Mutations in a minibinder against ADL324Wp

The target is ADL324Wp from Eremothecium, possibly a single domain of it.

Target sequence: MPKRLRTEEYSCNQEDERSDSQVIVCNDPPCSGARISMHIYPSHVAEHHDNVCAACNKNMITERMLQLHLQELHDPFNSNKALECYEADCMQQFQTHSKRREHLITVHEYPMNARLDIVYTGYNDTTT

Starting binder sequence: SNSSLIEEIKKAARELSKKYGISPKNLKALEKILDKLASEPDPDAIFDKVVKEIKIFGFPPSFIKAFKLEMEELIEKEEAKQ

Here is the predicted structure of the unmutated complex.
Amino acid sequence: MPKRLRTEEYSCNQEDERSDSQVIVCNDPPCSGARISMHIYPSHVAEHHDNVCAACNKNMITERMLQLHLQELHDPFNSNKALECYEADCMQQFQTHSKRREHLITVHEYPMNARLDIVYTGYNDTTT
Amino acid sequence: SNSSLIEEIKKAARELSKKYGISPKNLKALEKILDKLASEPDPDAIFDKVVKEIKIFGFPPSFIKAFKLEMEELIEKEEAKQ
Repeated sequence: MPKRLRTEEYSCNQEDERSDSQVIVCNDPPCSGARISMHIYPSHVAEHHDNVCAACNKNMITERMLQLHLQELHDPFNSNKALECYEADCMQQFQTHSKRREHLITVHEYPMNARLDIVYTGYNDTTT
Repeated sequence: SNSSLIEEIKKAARELSKKYGISPKNLKALEKILDKLASEPDPDAIFDKVVKEIKIFGFPPSFIKAFKLEMEELIEKEEAKQ
């Protein structure tokens, strides 16, 4: 039985209208013909497309991570080599990523297994 | 406020953490994320933020997949109460 979405609160005619458009085909890279149900499509876009770097196509997953990625890797006019904290409201800066990692773990309580190289590599879900 | 939804999501997180062997520190980090979201009125924003944060925090993809399904079900149940 579905979570028949909110449409189960309506007549069959309204549900039939919505069922006609239940799938969106996504072709935004890295998708190539992915069939995504209509009700999860906004979350699909937020997760997979909203924060993809146009220069290298890596998925930075958050707006803050994309900002840092562009500043550190794709801005040829950035003469300030100091690295910024991943937390937007933290003004701490670092000369090395190793010091940034230590700060994130000790001050912001990131787990030791956190994927703190995403700013360079992007996120991919190839591991279990 | 979505404080009751958050508590149900926390219960699901604890159960799945046992199933997938999630460390106590990772589970605590996830519970802190969820606590901060109790005041968020949009359940879809809760879902999106949690998914992004657990990816950064190194949760395994198998956990993330299962947890997304649990959160979707809990959100649908909460919306049905409206």

All structures and all effects on binding described here are computed, not measured in an experiment.

Round 1. Binder Gly58, in the loop after helix 3, is mutated to Asn. The glycine's backbone hydrogen-bonds to target Asn113. Predicted status of the mutation: affinity diminished versus the starting design. Asn58 hydrogen-bonds to the backbone of Asn113 and lies against target Asn113, Ala114 and Arg115, while binder Ile56 reaches target Ile118. However, binder Asn26 loses its hydrogen bond to Asn113 and binder Pro61 leaves target Thr128, which may outweigh the gains. Gly58 stays.

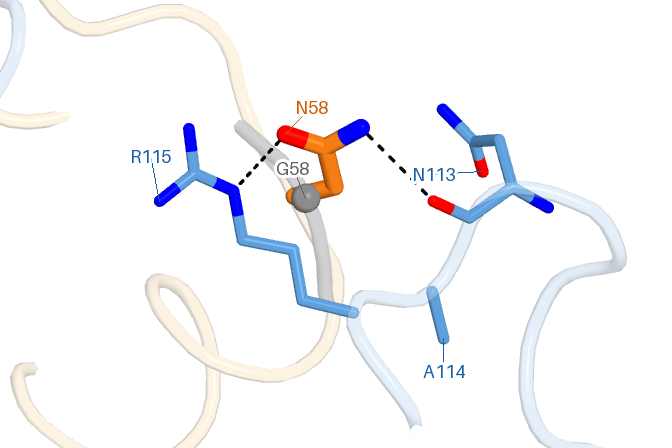
Gly58 to Asn beside target Asn113, Ala114 and Arg115, with the old side chain gray, the new one orange and target residues blue. Each close-up shows one of several predicted models, with close polar atoms joined by dashes; the text follows the consensus of the predictions, so the two can differ.

Round 2. Binder Phe57, on helix 3, rests against target Tyr110 and Pro111 and is changed to Leu. The binder bearing Leu57 is predicted to hold the target far less well than the starting design. No reliable bound arrangement emerges. Leucine is still hydrophobic, but probably cannot replace the broad, flat face that an aromatic ring offers to tyrosine and proline. The mutation is dropped.

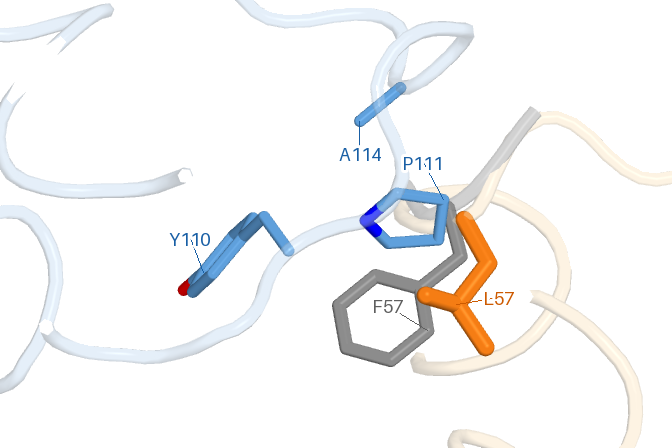
Phe57 to Leu, overlaid on the earlier design's pose, with target Tyr110, Pro111 and Ala114.

Round 3. Two helix 3 mutations are made together: Val51 to Lys and Phe57 to Ile. Val51 touches target Glu47, and Phe57 touches target Tyr110 and Pro111. If tested, this pair is expected to come out far behind the starting design. The binder cannot be placed with confidence. Given round 2, losing the ring could be explanation enough, and the effect of Lys51 alone is unknown. Neither mutation is kept.

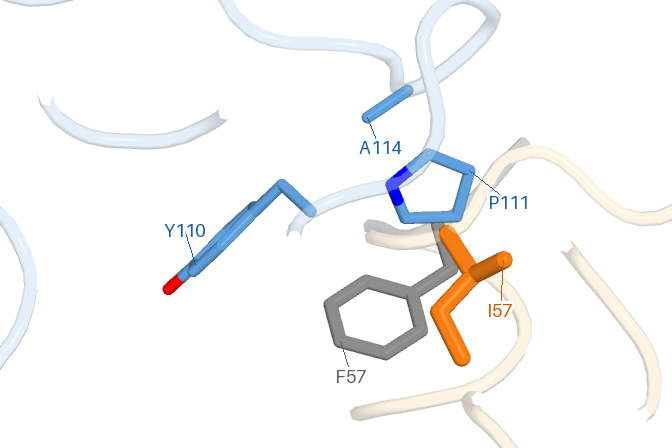
Phe57 to Ile, overlaid on the earlier design's pose, with target Tyr110, Pro111 and Ala114.

Round 4. Binder Ile56, on helix 3, is mutated to Ala. Its side chain sits against target Ile61 and Tyr110, and its backbone hydrogen-bonds to that of target Arg115. In the model, this mutation lowers affinity sharply and leaves no dependable pose. Alanine has the same backbone groups, so the likely cause is the loss of hydrophobic bulk against Ile61 and Tyr110. Ile56 stays.

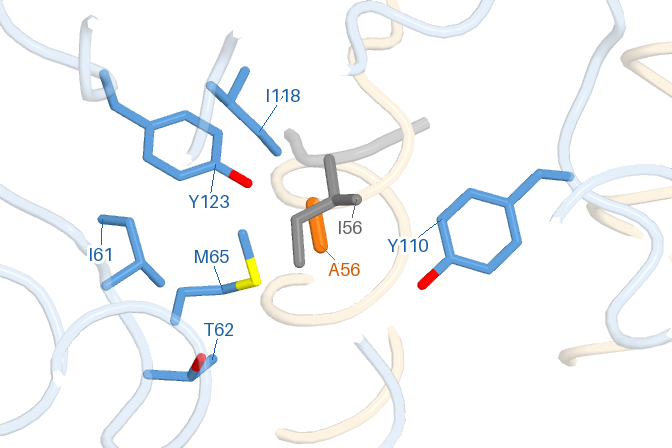
Ile56 to Ala, with target Ile61, Thr62, Met65, Tyr110, Ile118 and Tyr123.

Round 5. Lys52 to Tyr on binder helix 3 is combined with Glu79 to Asp on helix 4. Lys52 touches target Ala46 and Thr62 and hydrogen-bonds to the Ala46 backbone, while Glu79 has no lasting contact. Predicted status of the pair: affinity reduced from the starting design. Tyr52 meets target Thr62 and Met65 and hydrogen-bonds to Tyr110, and Asp79 grazes target His39.

The binder also shifts, gaining contacts that include a salt bridge from its Lys49 to target Glu87. Binder Asn26 loses target Pro111 and Asn113, and binder Ile56 loses target Ile61. The rigid ring may push the binder out of register, though neither mutation is isolated. Both are dropped.

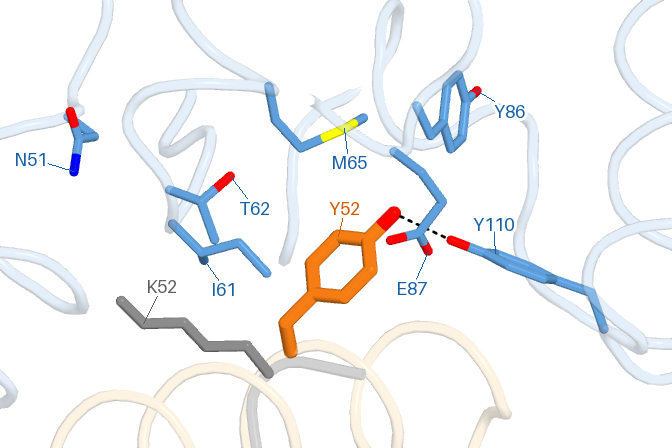
Lys52 to Tyr, with target Asn51, Ile61, Thr62, Met65, Tyr86, Glu87 and Tyr110.

Round 6. Binder Phe47, on helix 3, lies against Ser43 in a target helix and is changed to Glu. The binder bearing Glu47 is predicted to stick far more weakly than the starting design. No trustworthy complex is obtained. Besides removing a nonpolar surface, the mutation may bring an unwelcome negative charge near the target's own Glu47, one helical turn from Ser43. Phe47 is retained.

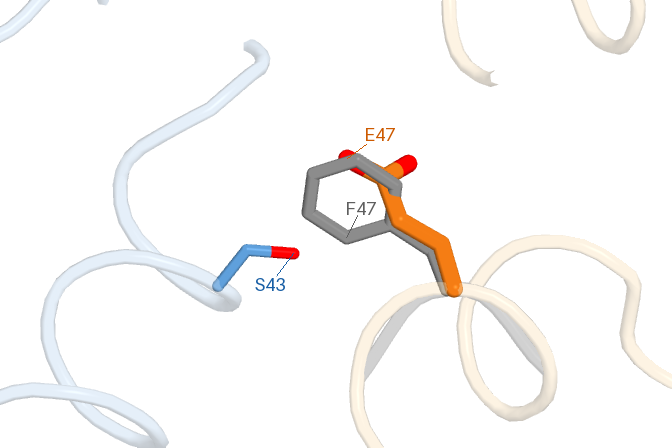
Phe47 to Glu, overlaid on the earlier design's pose, with target Ser43.

Round 7. Binder Pro60, in the loop before helix 4, has no persistent target contact and is mutated to Ala. If tested, the variant is expected to fall well behind the starting design. Ala60 makes no stable contact either, but the binder moves and its Pro61 loses target Asp125. These contacts hardly explain so large a drop. Proline's rigidity may help hold the loop in shape. Pro60 stays.

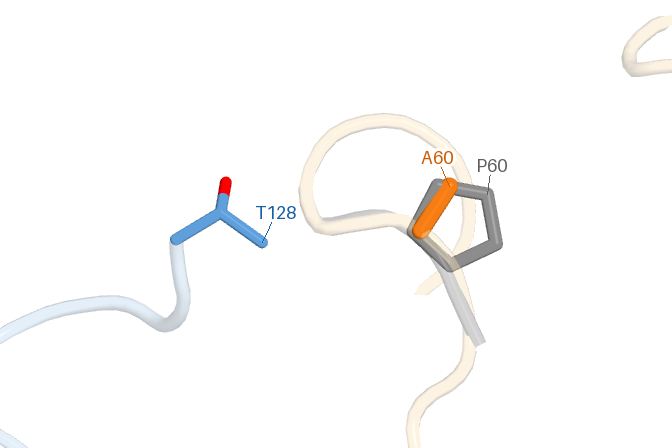
Pro60 to Ala, with target Thr128.

Round 8. Binder Lys55, on helix 3, is mutated to Gly. The lysine lies along target Glu47 and Tyr123 and forms a salt bridge with Glu47. The computed effect is a steep fall in affinity, with no well-defined binding position. Glycine removes both the charge and the long aliphatic stem, and may also loosen the helix just before Ile56 and Phe57. The mutation is discarded.

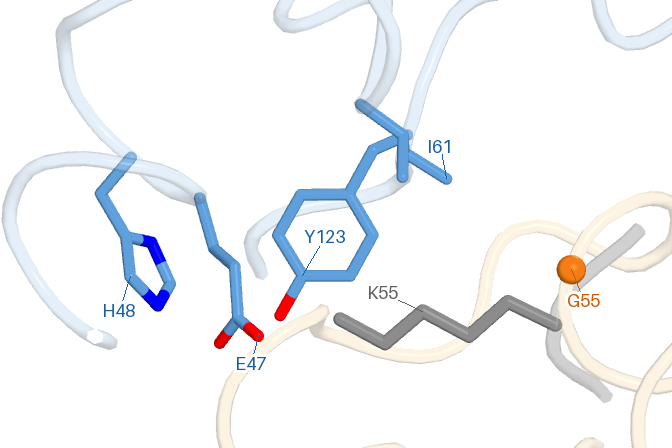
Lys55 to Gly, with target Glu47, His48, Ile61 and Tyr123.

Round 9. Binder Lys32, on helix 2, becomes His, and Pro60 also becomes His. Lys32 forms a salt bridge with target Glu109, whereas Pro60 has no regular partner. Predicted status of the pair: affinity diminished versus the starting design. His32, shorter and mostly uncharged, only brushes Glu109, and His60 finds no stable contact. Binder Gly58 loses its hydrogen bond to target Asn113, and binder Pro61 leaves target Thr128. Either the broken salt bridge or the altered loop could be responsible. Neither mutation is kept.

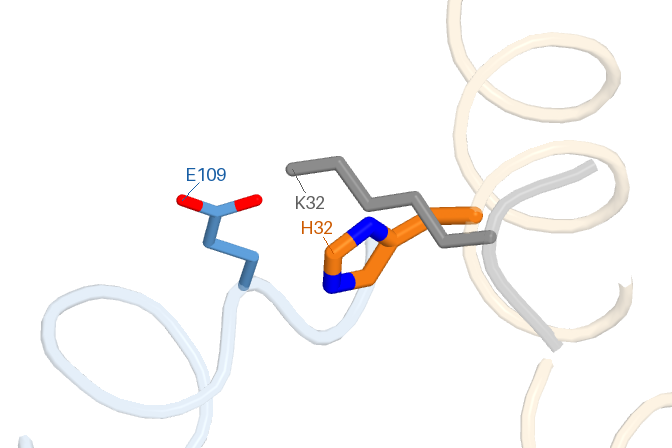
Lys32 to His, with target Glu109.

Round 10. Binder Asn26, on helix 2, touches target Pro111 and hydrogen-bonds to Asn113, and is changed to Ser. The binder bearing Ser26 is predicted to stick about as well as the starting design. Serine keeps the hydrogen bond but no longer reaches Pro111. Binder Gly58 loses its bond to Asn113 and binder Pro61 loses target Asp125, which suggests that these contacts are dispensable here. With no clear gain, Asn26 stays.

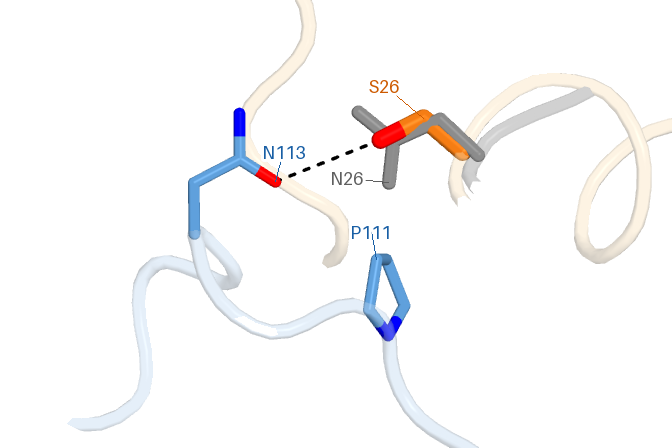
Asn26 to Ser, with target Pro111 and Asn113.

Round 11. Binder Glu72, on helix 4, only skims target Ile40 and is mutated to Leu. If tested, this variant is expected to come out ahead of the starting design. Leu72 settles against target Leu5 and Ile40. A nonpolar side chain probably suits these hydrophobic neighbors better than a carboxylate, which is costly to shield from water. The Leu72 variant becomes the best design so far.

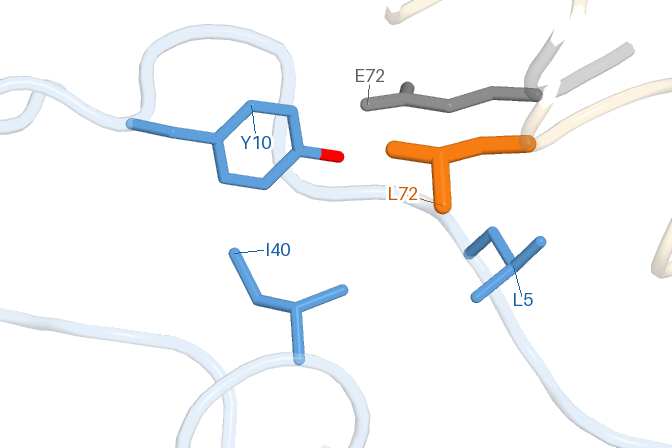
Glu72 to Leu, with target Leu5, Tyr10 and Ile40.

Round 12. On the Leu72 background, binder Ala29 of helix 2, which touches target Pro111, is mutated to Gly. In the model, this lowers affinity relative to the best design so far. Gly29 has no lasting contact with the target. The alanine methyl group appears to be a useful fit against the proline ring, and glycine may also weaken the helix. Ala29 is retained.

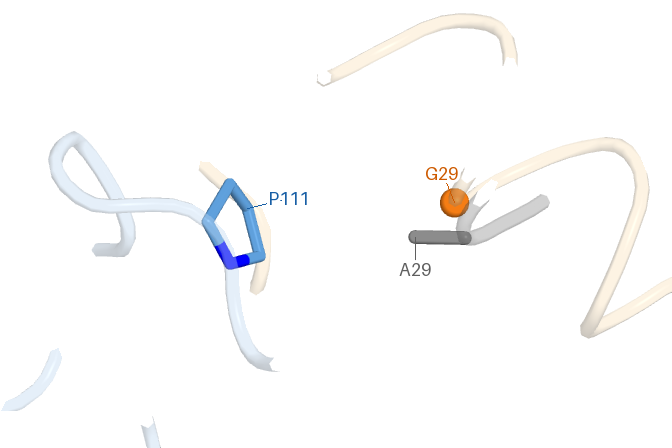
Ala29 to Gly, with target Pro111.

Round 13. Phe47 to Gly on binder helix 3 is paired with Glu76 to Tyr on helix 4. Phe47 touches target Ser43, and Glu76 lies against target Arg4. Predicted status of the pair: affinity lower than in the best design so far. Neither new residue holds a contact. Binder Asp48 loses its packing and hydrogen bond with Ser43, and binder Ala29 leaves target Pro111, although binder Lys68 gains a hydrogen bond to Ser43. Losing the Phe47 ring may again be costly, but Tyr76 could share the blame. Both are dropped.

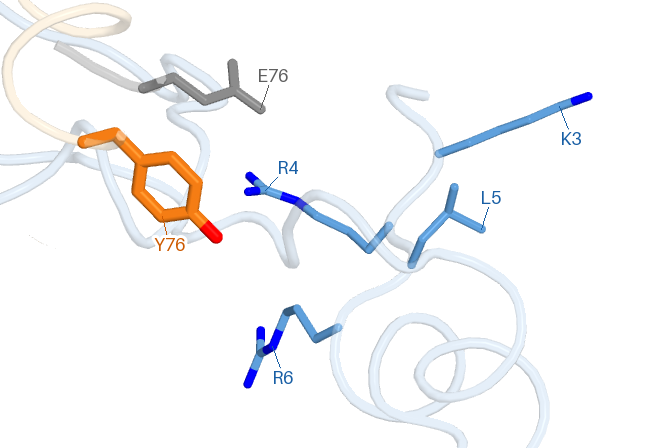
Glu76 to Tyr, with target Lys3, Arg4, Leu5 and Arg6.

Round 14. Binder Leu69, on helix 4, has no consistent target contact and is changed to Tyr. The binder bearing Tyr69 is predicted to stick about as well as the best design so far. The ring reaches target Lys3 and Arg4, near the N terminus. That segment may be too mobile or exposed for the added contact to matter. Leu69 stays.

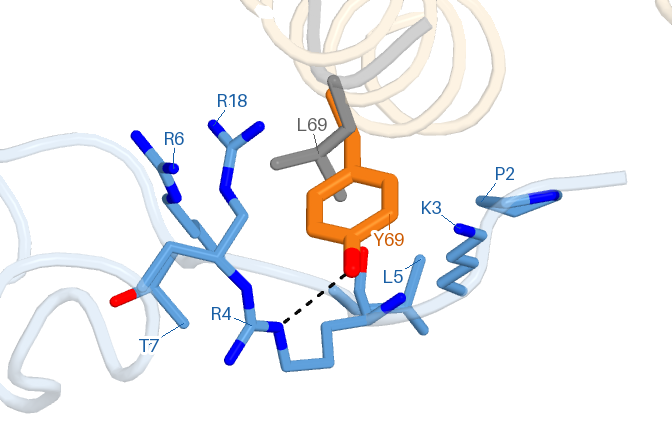
Leu69 to Tyr, with target Pro2, Lys3, Arg4, Leu5, Arg6, Thr7 and Arg18.

Round 15. Two mutations are made on binder helix 2: Lys25 to Gln and Lys32 to Arg. Lys25 has no stable partner, and Lys32 forms a salt bridge with target Glu109. If tested, the pair is expected to finish ahead of the best design so far. Gln25 lies against target Pro111 and Met112 and hydrogen-bonds to the Met112 backbone. Arg32 keeps the salt bridge and also packs against Glu109. Both plausibly tighten the hold on this target loop, but their shares cannot be separated. They are carried forward with Leu72.

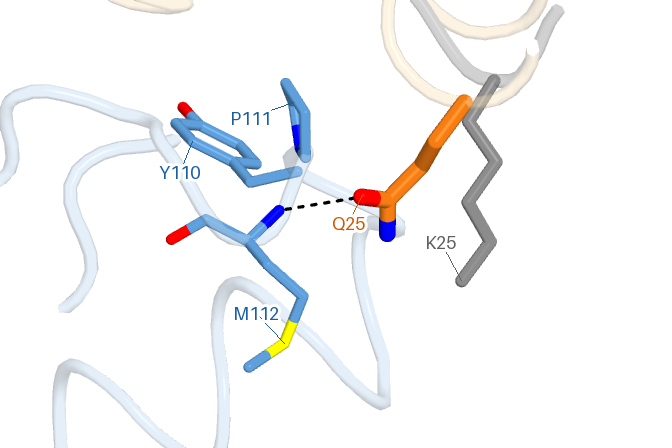
Lys25 to Gln, with target Tyr110, Pro111 and Met112.

Round 16. Asp44 to Phe on binder helix 3 is combined with Gly58 to Asn. Asp44 has no steady partner, and the Gly58 backbone hydrogen-bonds to target Asn113. In the model, the pair leaves affinity about level with the best design so far. Phe44 lightly brushes target His39, Ile40 and Ser43, and Asn58 repeats its round 1 contacts.

Binder Ile56 gains target Ile118, binder Arg32 hydrogen-bonds to the target Glu109 backbone, and binder Lys68 forms a salt bridge with target Glu15. Binder Pro61 loses target Asp125. Asn26 keeps its hydrogen bond this time, which may explain the milder result, but Phe44 and the background also differ from round 1. Neither mutation is adopted.

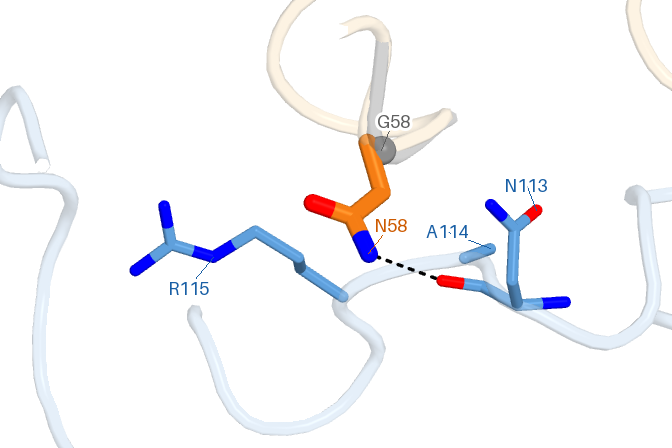
Gly58 to Asn, with target Asn113, Ala114 and Arg115.

The best design overall is that of round 15, carrying Lys25 to Gln, Lys32 to Arg and Glu72 to Leu. It is predicted to bind better than the starting design, through a confidently modelled interface in which Leu72 keeps its contact with target Ile40, though not with Leu5.

Final binder sequence: SNSSLIEEIKKAARELSKKYGISPQNLKALERILDKLASEPDPDAIFDKVVKEIKIFGFPPSFIKAFKLEMLELIEKEEAKQ

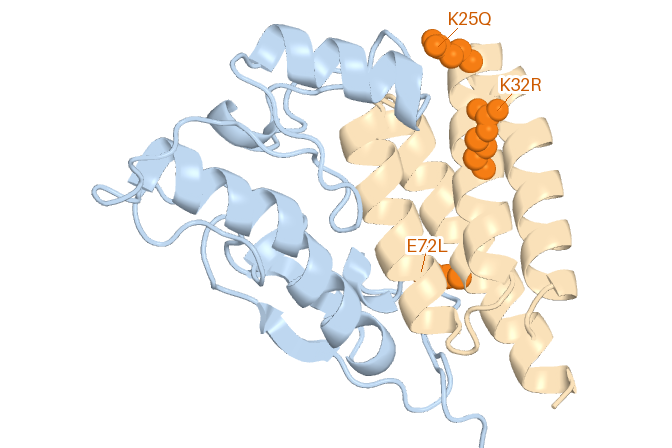
The whole final complex, with the target pale blue, the binder pale orange and side chains that differ from the start as orange spheres.

The predictions favor an interface carried by binder helix 3. It needs an aromatic ring at position 57 against target Tyr110 and Pro111, a bulky hydrophobic residue at 56 against target Ile61 and Tyr110, and a long, positive side chain at 55 for target Glu47. Phe is preferred at 47, beside target Ser43, and Lys is the safer choice at 52.

On helix 2, the predictions favor Gln25 together with Arg32, reaching the target's Met112 backbone and Glu109. They also favor Ala29 against target Pro111 and a small hydrogen-bonding residue, Asn or Ser, at 26 for target Asn113. On helix 4, hydrophobic Leu72 suits target Ile40.

The predictions argue against trimming side chains at binder positions 29, 55, 56 and 57, placing an acid at 47, or replacing Pro60 despite its lack of steady contact. Extra contacts alone, such as those of Asn58 or Tyr69, bring no predicted gain.